The target is the manganese transport regulator from Clostridia.

Target sequence: MSQEGKPDFYTQKGYQMRSQHALTGAMEDYLEMICRQAEADGCARIGLLAEGLNVRPSSASKMVYQLRTLGLVAFEKYGLIQPTEKGWSVGRWLLHRHEVLHRFFCMLNGSTDELELVEQVEHYLNEGTVRNLEALLERLEHGEG

Starting minibinder: SRLARMTDDELRAWARENAGVDLSDEELAIFRMLVEAYGRALSEETAEADALDFLEFIRRNNQ

Structure prediction before any mutation:
């Protein structure tokens, strides 16, 4: 079902936030993992993506090709995968969103690990909400509570 | 969940009535997003409990 025609889907902030990152939740998970592996190892690999995301290698391969079609990743020699510049831009935002949510839920619940809750809800967060939440956390960390 | 179906005015009223919190516009935007996400990810009972936990968190940290 299309959301075209809404004012926020043009050049407005709302459009930029929704259409610039119009990835499915699964695509976001893959791009996030690719960027994590590329930060750690200089590249990502289909087999490690499949293992990390607990999917079949054939499924990981199909998703990586979709991400390439969107201009977010490129293939290197020997089946290595690199984020493109656009891929890094989106992926760093996804990593930031994940970190902000994890800090928030850990602070809210008084715990050190809220990964499951973060993964369940993060795909519903827009960039503006993440920035609002981050600003809240900053006030709490630097203010008197 | 019923919270996820509320308007912004209804959510503000609910926060005041159930937690004694006057949400800023930014806090309301966060609260609405959380309520919607909780409603999709969690049982109704857990979603409302977690929504109240957020409001208590805001109340404690705004005072």
């Amino acid at each position: 079902m299309s959301q075209e025609g809404k004012p926020d889907f043009y050049t407005q902030k709302g459009y930029q936030m929704r259409s610039q990152h119009a990835l499915t939740g699964a695509m976001e998970d893959y791009l996030e993992m690719i960027c994590r592996q590329a930060e750690a190892d200089g590249c990502a690999r289909i087999g490690l993506l499949a293992e990390g995301l607990n999917v079949r290698p054939s499924s990981a391969s199909k998703m990586v090709y979709q991400l390439r079609t969107l201009g977010l990743v490129a293939f290197e020699k020997y089946g290595l995968i690199q984020p493109t510049e656009k891929g890094w831009s989106v992926g760093r935002w996804l990593l930031h969103r994940h970190e902000v949510l994890h800090r928030f839920f850990c602070m809210l619940n008084g715990s050190t690990d809220e990964l499951e809750l973060v993964e369940q809800v993060e795909h519903y967060l827009n960039e503006g909400t993440v920035r609002n939440l981050e600003a809240l956390l900053e006030r709490l960390e630097h203010g008197e509570g | 969940s019923r919270l996820a179906r509320m308007t912004d005015d209804e959510l503000r009223a609910w926060a005041r009535e159930n937690a004694g919190v006057d949400l800023s516009d930014e806090e309301l935007a966060i609260f609405r997003m959380l309520v919607e996400a909780y409603g999709r990810a969690l049982s109704e009972e857990t979603a409302e409990a977690d929504a109240l936990d957020f409001l208590e968190f805001i109340r404690r940290n705004n005072q």

All structures and outcomes below are predictions from a model, and none has been checked at the bench.

Round 1 puts A41M into the binder's second helix, and computed binding goes down relative to the starting design, our first reference. Ala41 sits against the target's Gln120 and Val121, whereas the methionine variant cannot be placed reliably on the target. A likely reading is that a methyl group fits here and a long side chain does not.

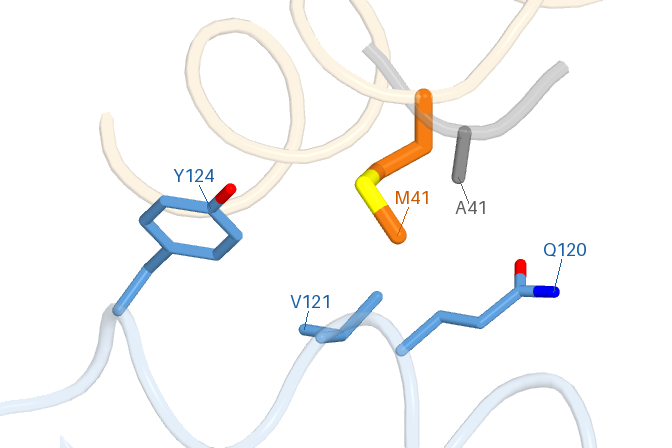
A41M beside target Gln120, Val121 and Tyr124, with the old side chain in gray, the new one in orange and target residues in blue. The close-ups each come from a single predicted structure, whose polar contacts are dashed; the text goes by what most predictions agree on, which may be fewer bonds.

In round 2, N61Y in the third helix has a negative predicted effect. Asn61 rests on the target's Leu140, and with tyrosine the binding geometry becomes uncertain. An aromatic ring can pair well with leucine, but it may be too bulky for this spot.

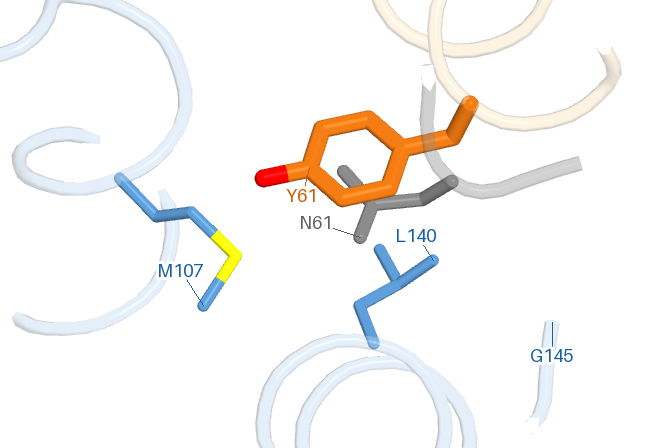
N61Y with target Met107, Leu140 and Gly145.

Round 3 tries I30L, and computed binding falls. In the second helix, Ile30 nestles against target Asn132, Leu133 and Leu136, while the leucine variant yields no trustworthy complex. The two side chains match in size and differ in branching, so shape probably matters here.

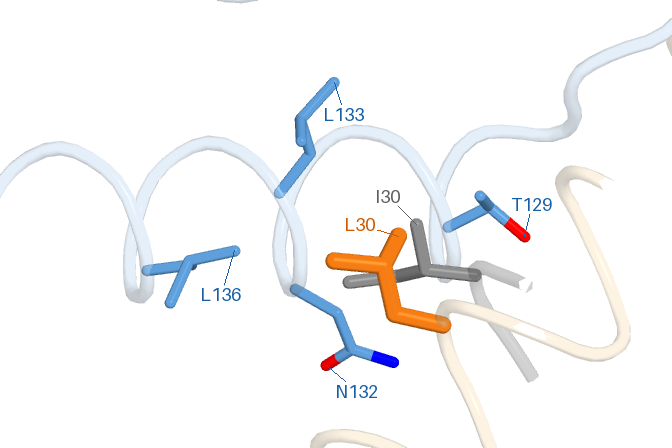
I30L with target Thr129, Asn132, Leu133 and Leu136.

With D53R in round 4, computed binding goes up. Asp53, in the third helix, only grazes target Leu108, and arginine lightly touches both Leu108 and Asn109. Elsewhere, binder Ala37 gains packing against target Leu125, and binder Leu42 against target Leu117. A longer side chain may suit the neighboring leucine better than a carboxylate held close to the backbone. This variant becomes the reference.

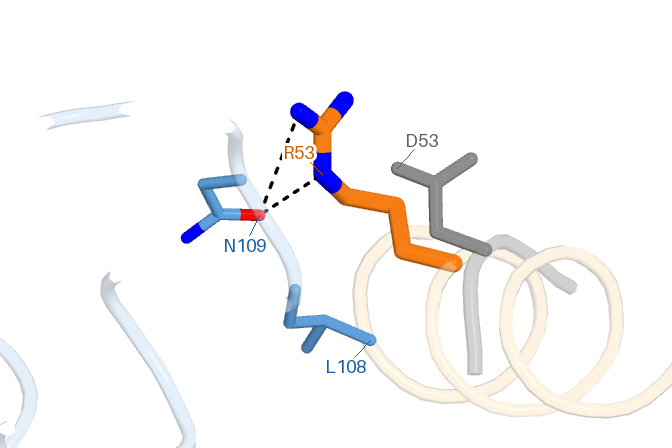
D53R next to target Leu108 and Asn109.

Round 5 is A29M, and the predicted effect is negative. Neither alanine nor methionine keeps a lasting contact with the target from this second-helix position, so the contacts do not explain the loss. Ala29 stays.

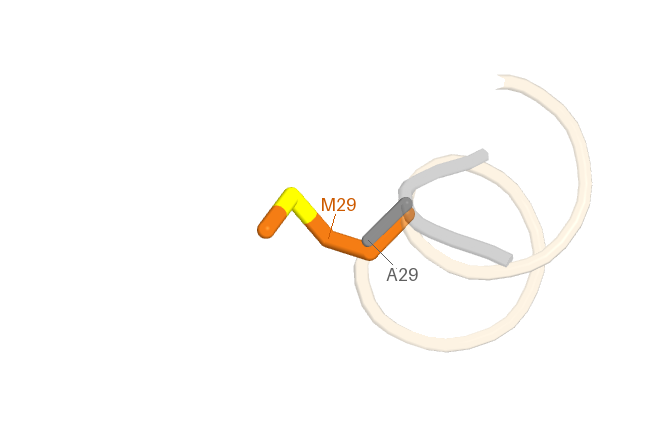
A29M, with no target residue near enough to draw.

L34F, in round 6, sends computed binding sharply down. Leu34 in the second helix lies against target Phe104, and with phenylalanine in its place the model finds no convincing arrangement. Both residues are hydrophobic, which suggests that the wider, rigid ring does not fit the space leucine fills.

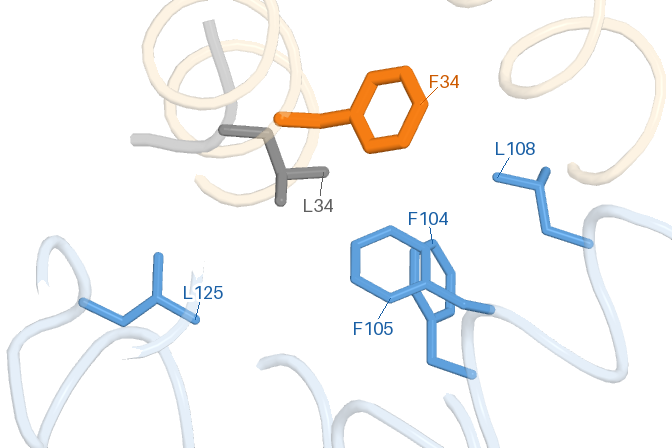
L34F among target Phe104, Phe105, Leu108 and Leu125.

Round 7 tests R53K, and the predicted effect is about neutral. Arginine brushes target Leu108 and Asn109, whereas lysine packs against Leu108 alone. Each offers a hydrocarbon stem with a charged tip, which may be why they perform alike. The reference keeps Arg53.

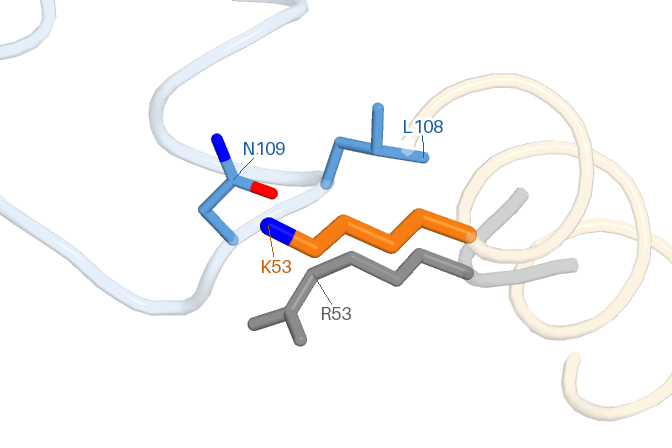
R53K beside target Leu108 and Asn109.

For R60F in round 8, computed binding drops. Arg60, in the third helix, makes glancing contact with target Met107 and Leu108, but phenylalanine holds on to neither. The ring apparently cannot take advantage of those hydrophobic neighbors and may simply be left exposed.

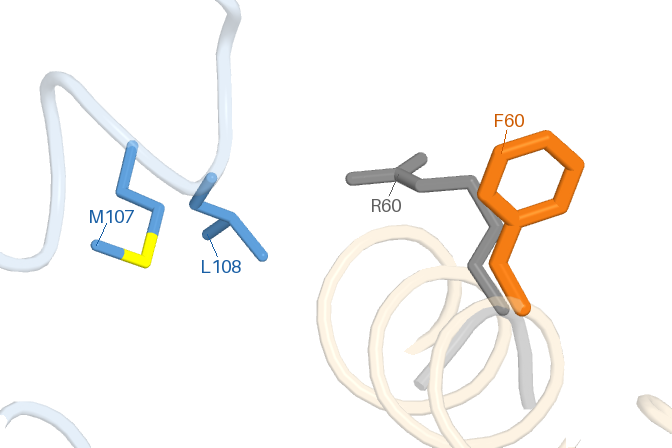
R60F with target Met107 and Leu108.

Round 9 brings D50L, and the predicted effect is positive. Asp50 in the third helix hardly reaches target Leu117, while leucine packs against it. Trading a carboxylate for a nonpolar side chain plausibly lets the binder cover that leucine without the cost of pulling a charge out of water. The reference is now D53R+D50L.

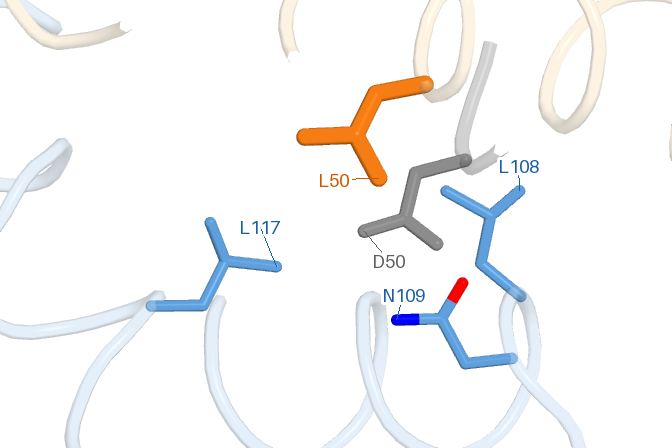
D50L with target Leu108, Asn109 and Leu117.

In round 10, Y38R has a strongly negative predicted effect. Tyr38 in the second helix packs against target Phe105 and Val121, and arginine makes no stable contact at all. The interface also rearranges: binder Ala37 loses target Tyr124 and Leu125, binder Glu27 forms a salt bridge with target Arg139, and binder Ile30 and Met33 pick up target Phe104 and Leu125, respectively. These gains apparently cannot make up for taking an aromatic ring off a hydrophobic patch.

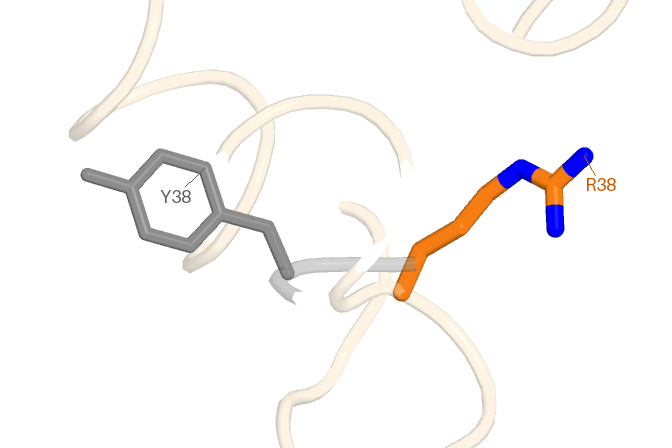
Y38R, with the old binder laid onto the new pose and no target residue close enough to draw.

Round 11 tries A41I, and computed binding goes down steeply. In the current reference, Ala41 is tucked against target Val121 and Tyr124, while the isoleucine variant has no dependable placement. Together with the methionine result, this points to a tight space with little room for a larger side chain.

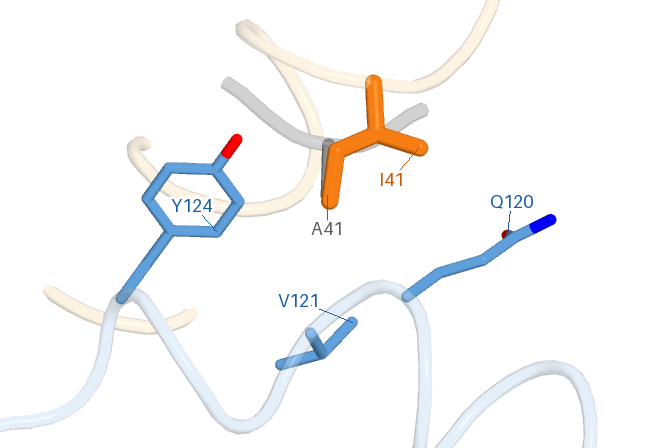
A41I facing target Gln120, Val121 and Tyr124.

M33G is the mutation in round 12, and computed binding rises. Met33 in the second helix leans on target Thr129, whereas glycine only skims target Leu125 and Thr129. Meanwhile, binder Glu26 gains packing against target Phe9. Glycine usually costs helix stability, so one possible explanation is that removing the side chain lets this helix settle better against the target. The mutation joins the reference.

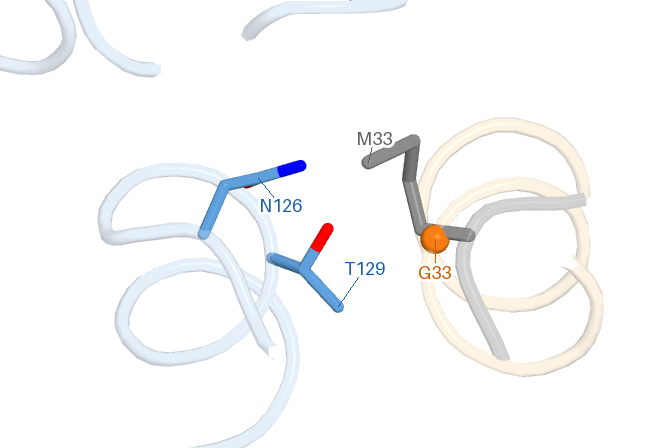
M33G near target Asn126 and Thr129.

Round 13, R60K, leaves computed binding essentially unchanged. By now Arg60 has no persistent contact with the target, and lysine has none either. The swap preserves charge and flexibility, which may be why it is tolerated where phenylalanine is not. Arg60 is retained.

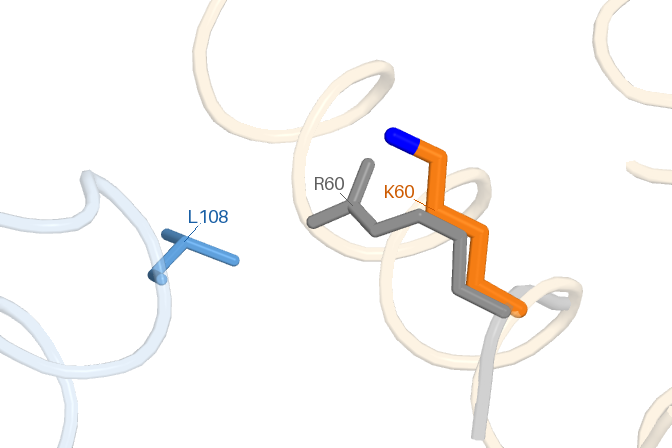
R60K with target Leu108.

The predicted effect of S43D in round 14 is roughly nil. Position 43 lies in the loop between the binder's second and third helices, and neither serine nor aspartate engages the target consistently. The added charge presumably faces solvent, and the reference keeps serine.

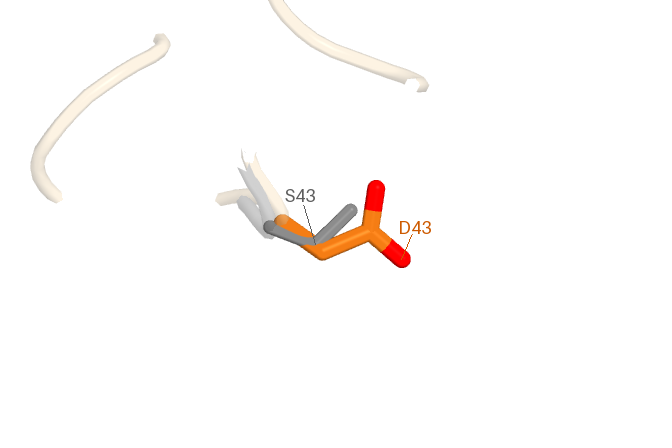
S43D, with no target residue within drawing range.

Round 15 tests F57W, and computed binding stays about level. From the third helix, Phe57 contacts target Met107, Leu108 and Leu140. Tryptophan keeps those and also reaches target Phe104, Leu136 and Leu137. This hydrophobic patch seems to have room for either ring, but the wider contact brings no clear predicted benefit, so Phe57 stays.

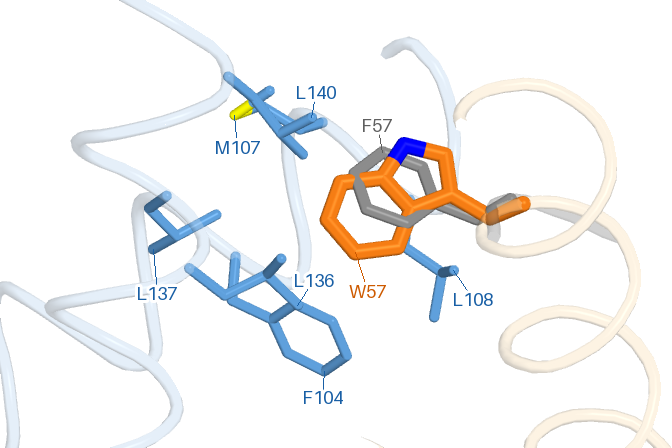
F57W among target Phe104, Met107, Leu108, Leu136, Leu137 and Leu140.

With R53E in round 16, the predicted effect is close to neutral. In the current reference, Arg53 packs against target Leu108 and hydrogen-bonds to target Asn109. Glutamate keeps the packing and loses the hydrogen bond, while binder Phe57 gains contact with target Phe104. Since arginine, lysine and glutamate fare similarly, the earlier gain over aspartate probably reflects length more than positive charge. Arginine remains in place.

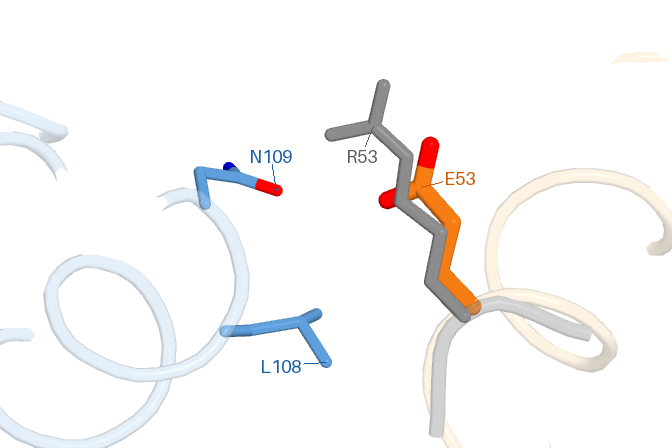
R53E alongside target Leu108 and Asn109.

Round 17 is F54Y, and computed binding hardly moves. Both rings pack against target Phe104 from the third helix, so the extra hydroxyl appears to be accommodated without adding anything. The mutation is not carried forward.

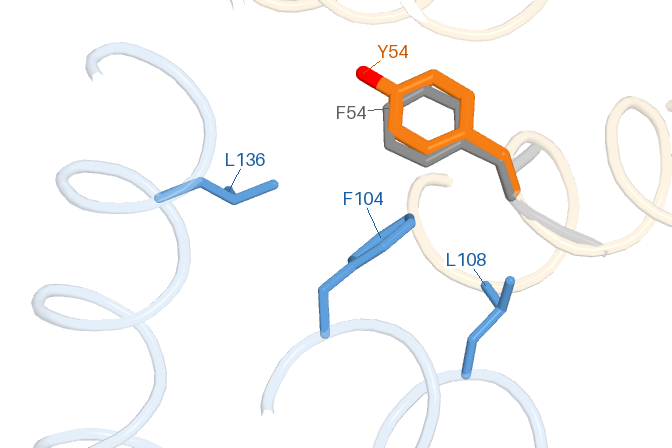
F54Y with target Phe104, Leu108 and Leu136.

The best design overall is M33G+D50L+D53R. Its computed binding is far above that of the starting minibinder, and its interface is predicted with confidence.

Its sequence is: SRLARMTDDELRAWARENAGVDLSDEELAIFRGLVEAYGRALSEETAEALALRFLEFIRRNNQ

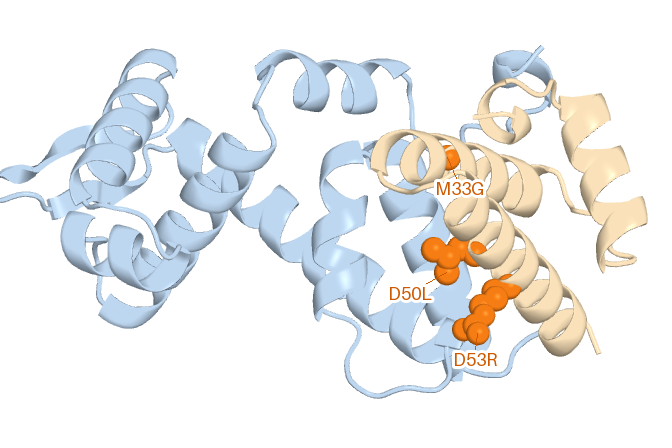
The whole final complex, with the target in pale blue, the binder in pale orange and the side chains that differ from the start as orange spheres.

For this target, the predictions favor a largely hydrophobic face built from two helices, with a close fit along the binder's second helix. There, Ile30 meets target Asn132, Leu133 and Leu136, Leu34 meets target Phe104, and Tyr38 covers target Phe105 and Val121. Small residues belong alongside them: glycine is preferred to methionine at position 33, and alanine to methionine or isoleucine at 41. Binder Ala37, Arg40 and Leu42 add packing, and Glu26 forms a salt bridge with target Arg139, although these positions are not varied here.

On the third helix, the predictions favor leucine at 50 against target Leu117, a long side chain of either charge at 53 against target Leu108, and asparagine over tyrosine at 61. The aromatic positions allow some latitude, with phenylalanine or tyrosine at 54 and phenylalanine or tryptophan at 57.

The changes to avoid in the binder, going by these models, are extra bulk at 34, 41 or 61, leucine at 30, and arginine in place of the ring at 38. Large hydrophobic residues that find no partner on the target, as at 29 and 60, also lower computed binding.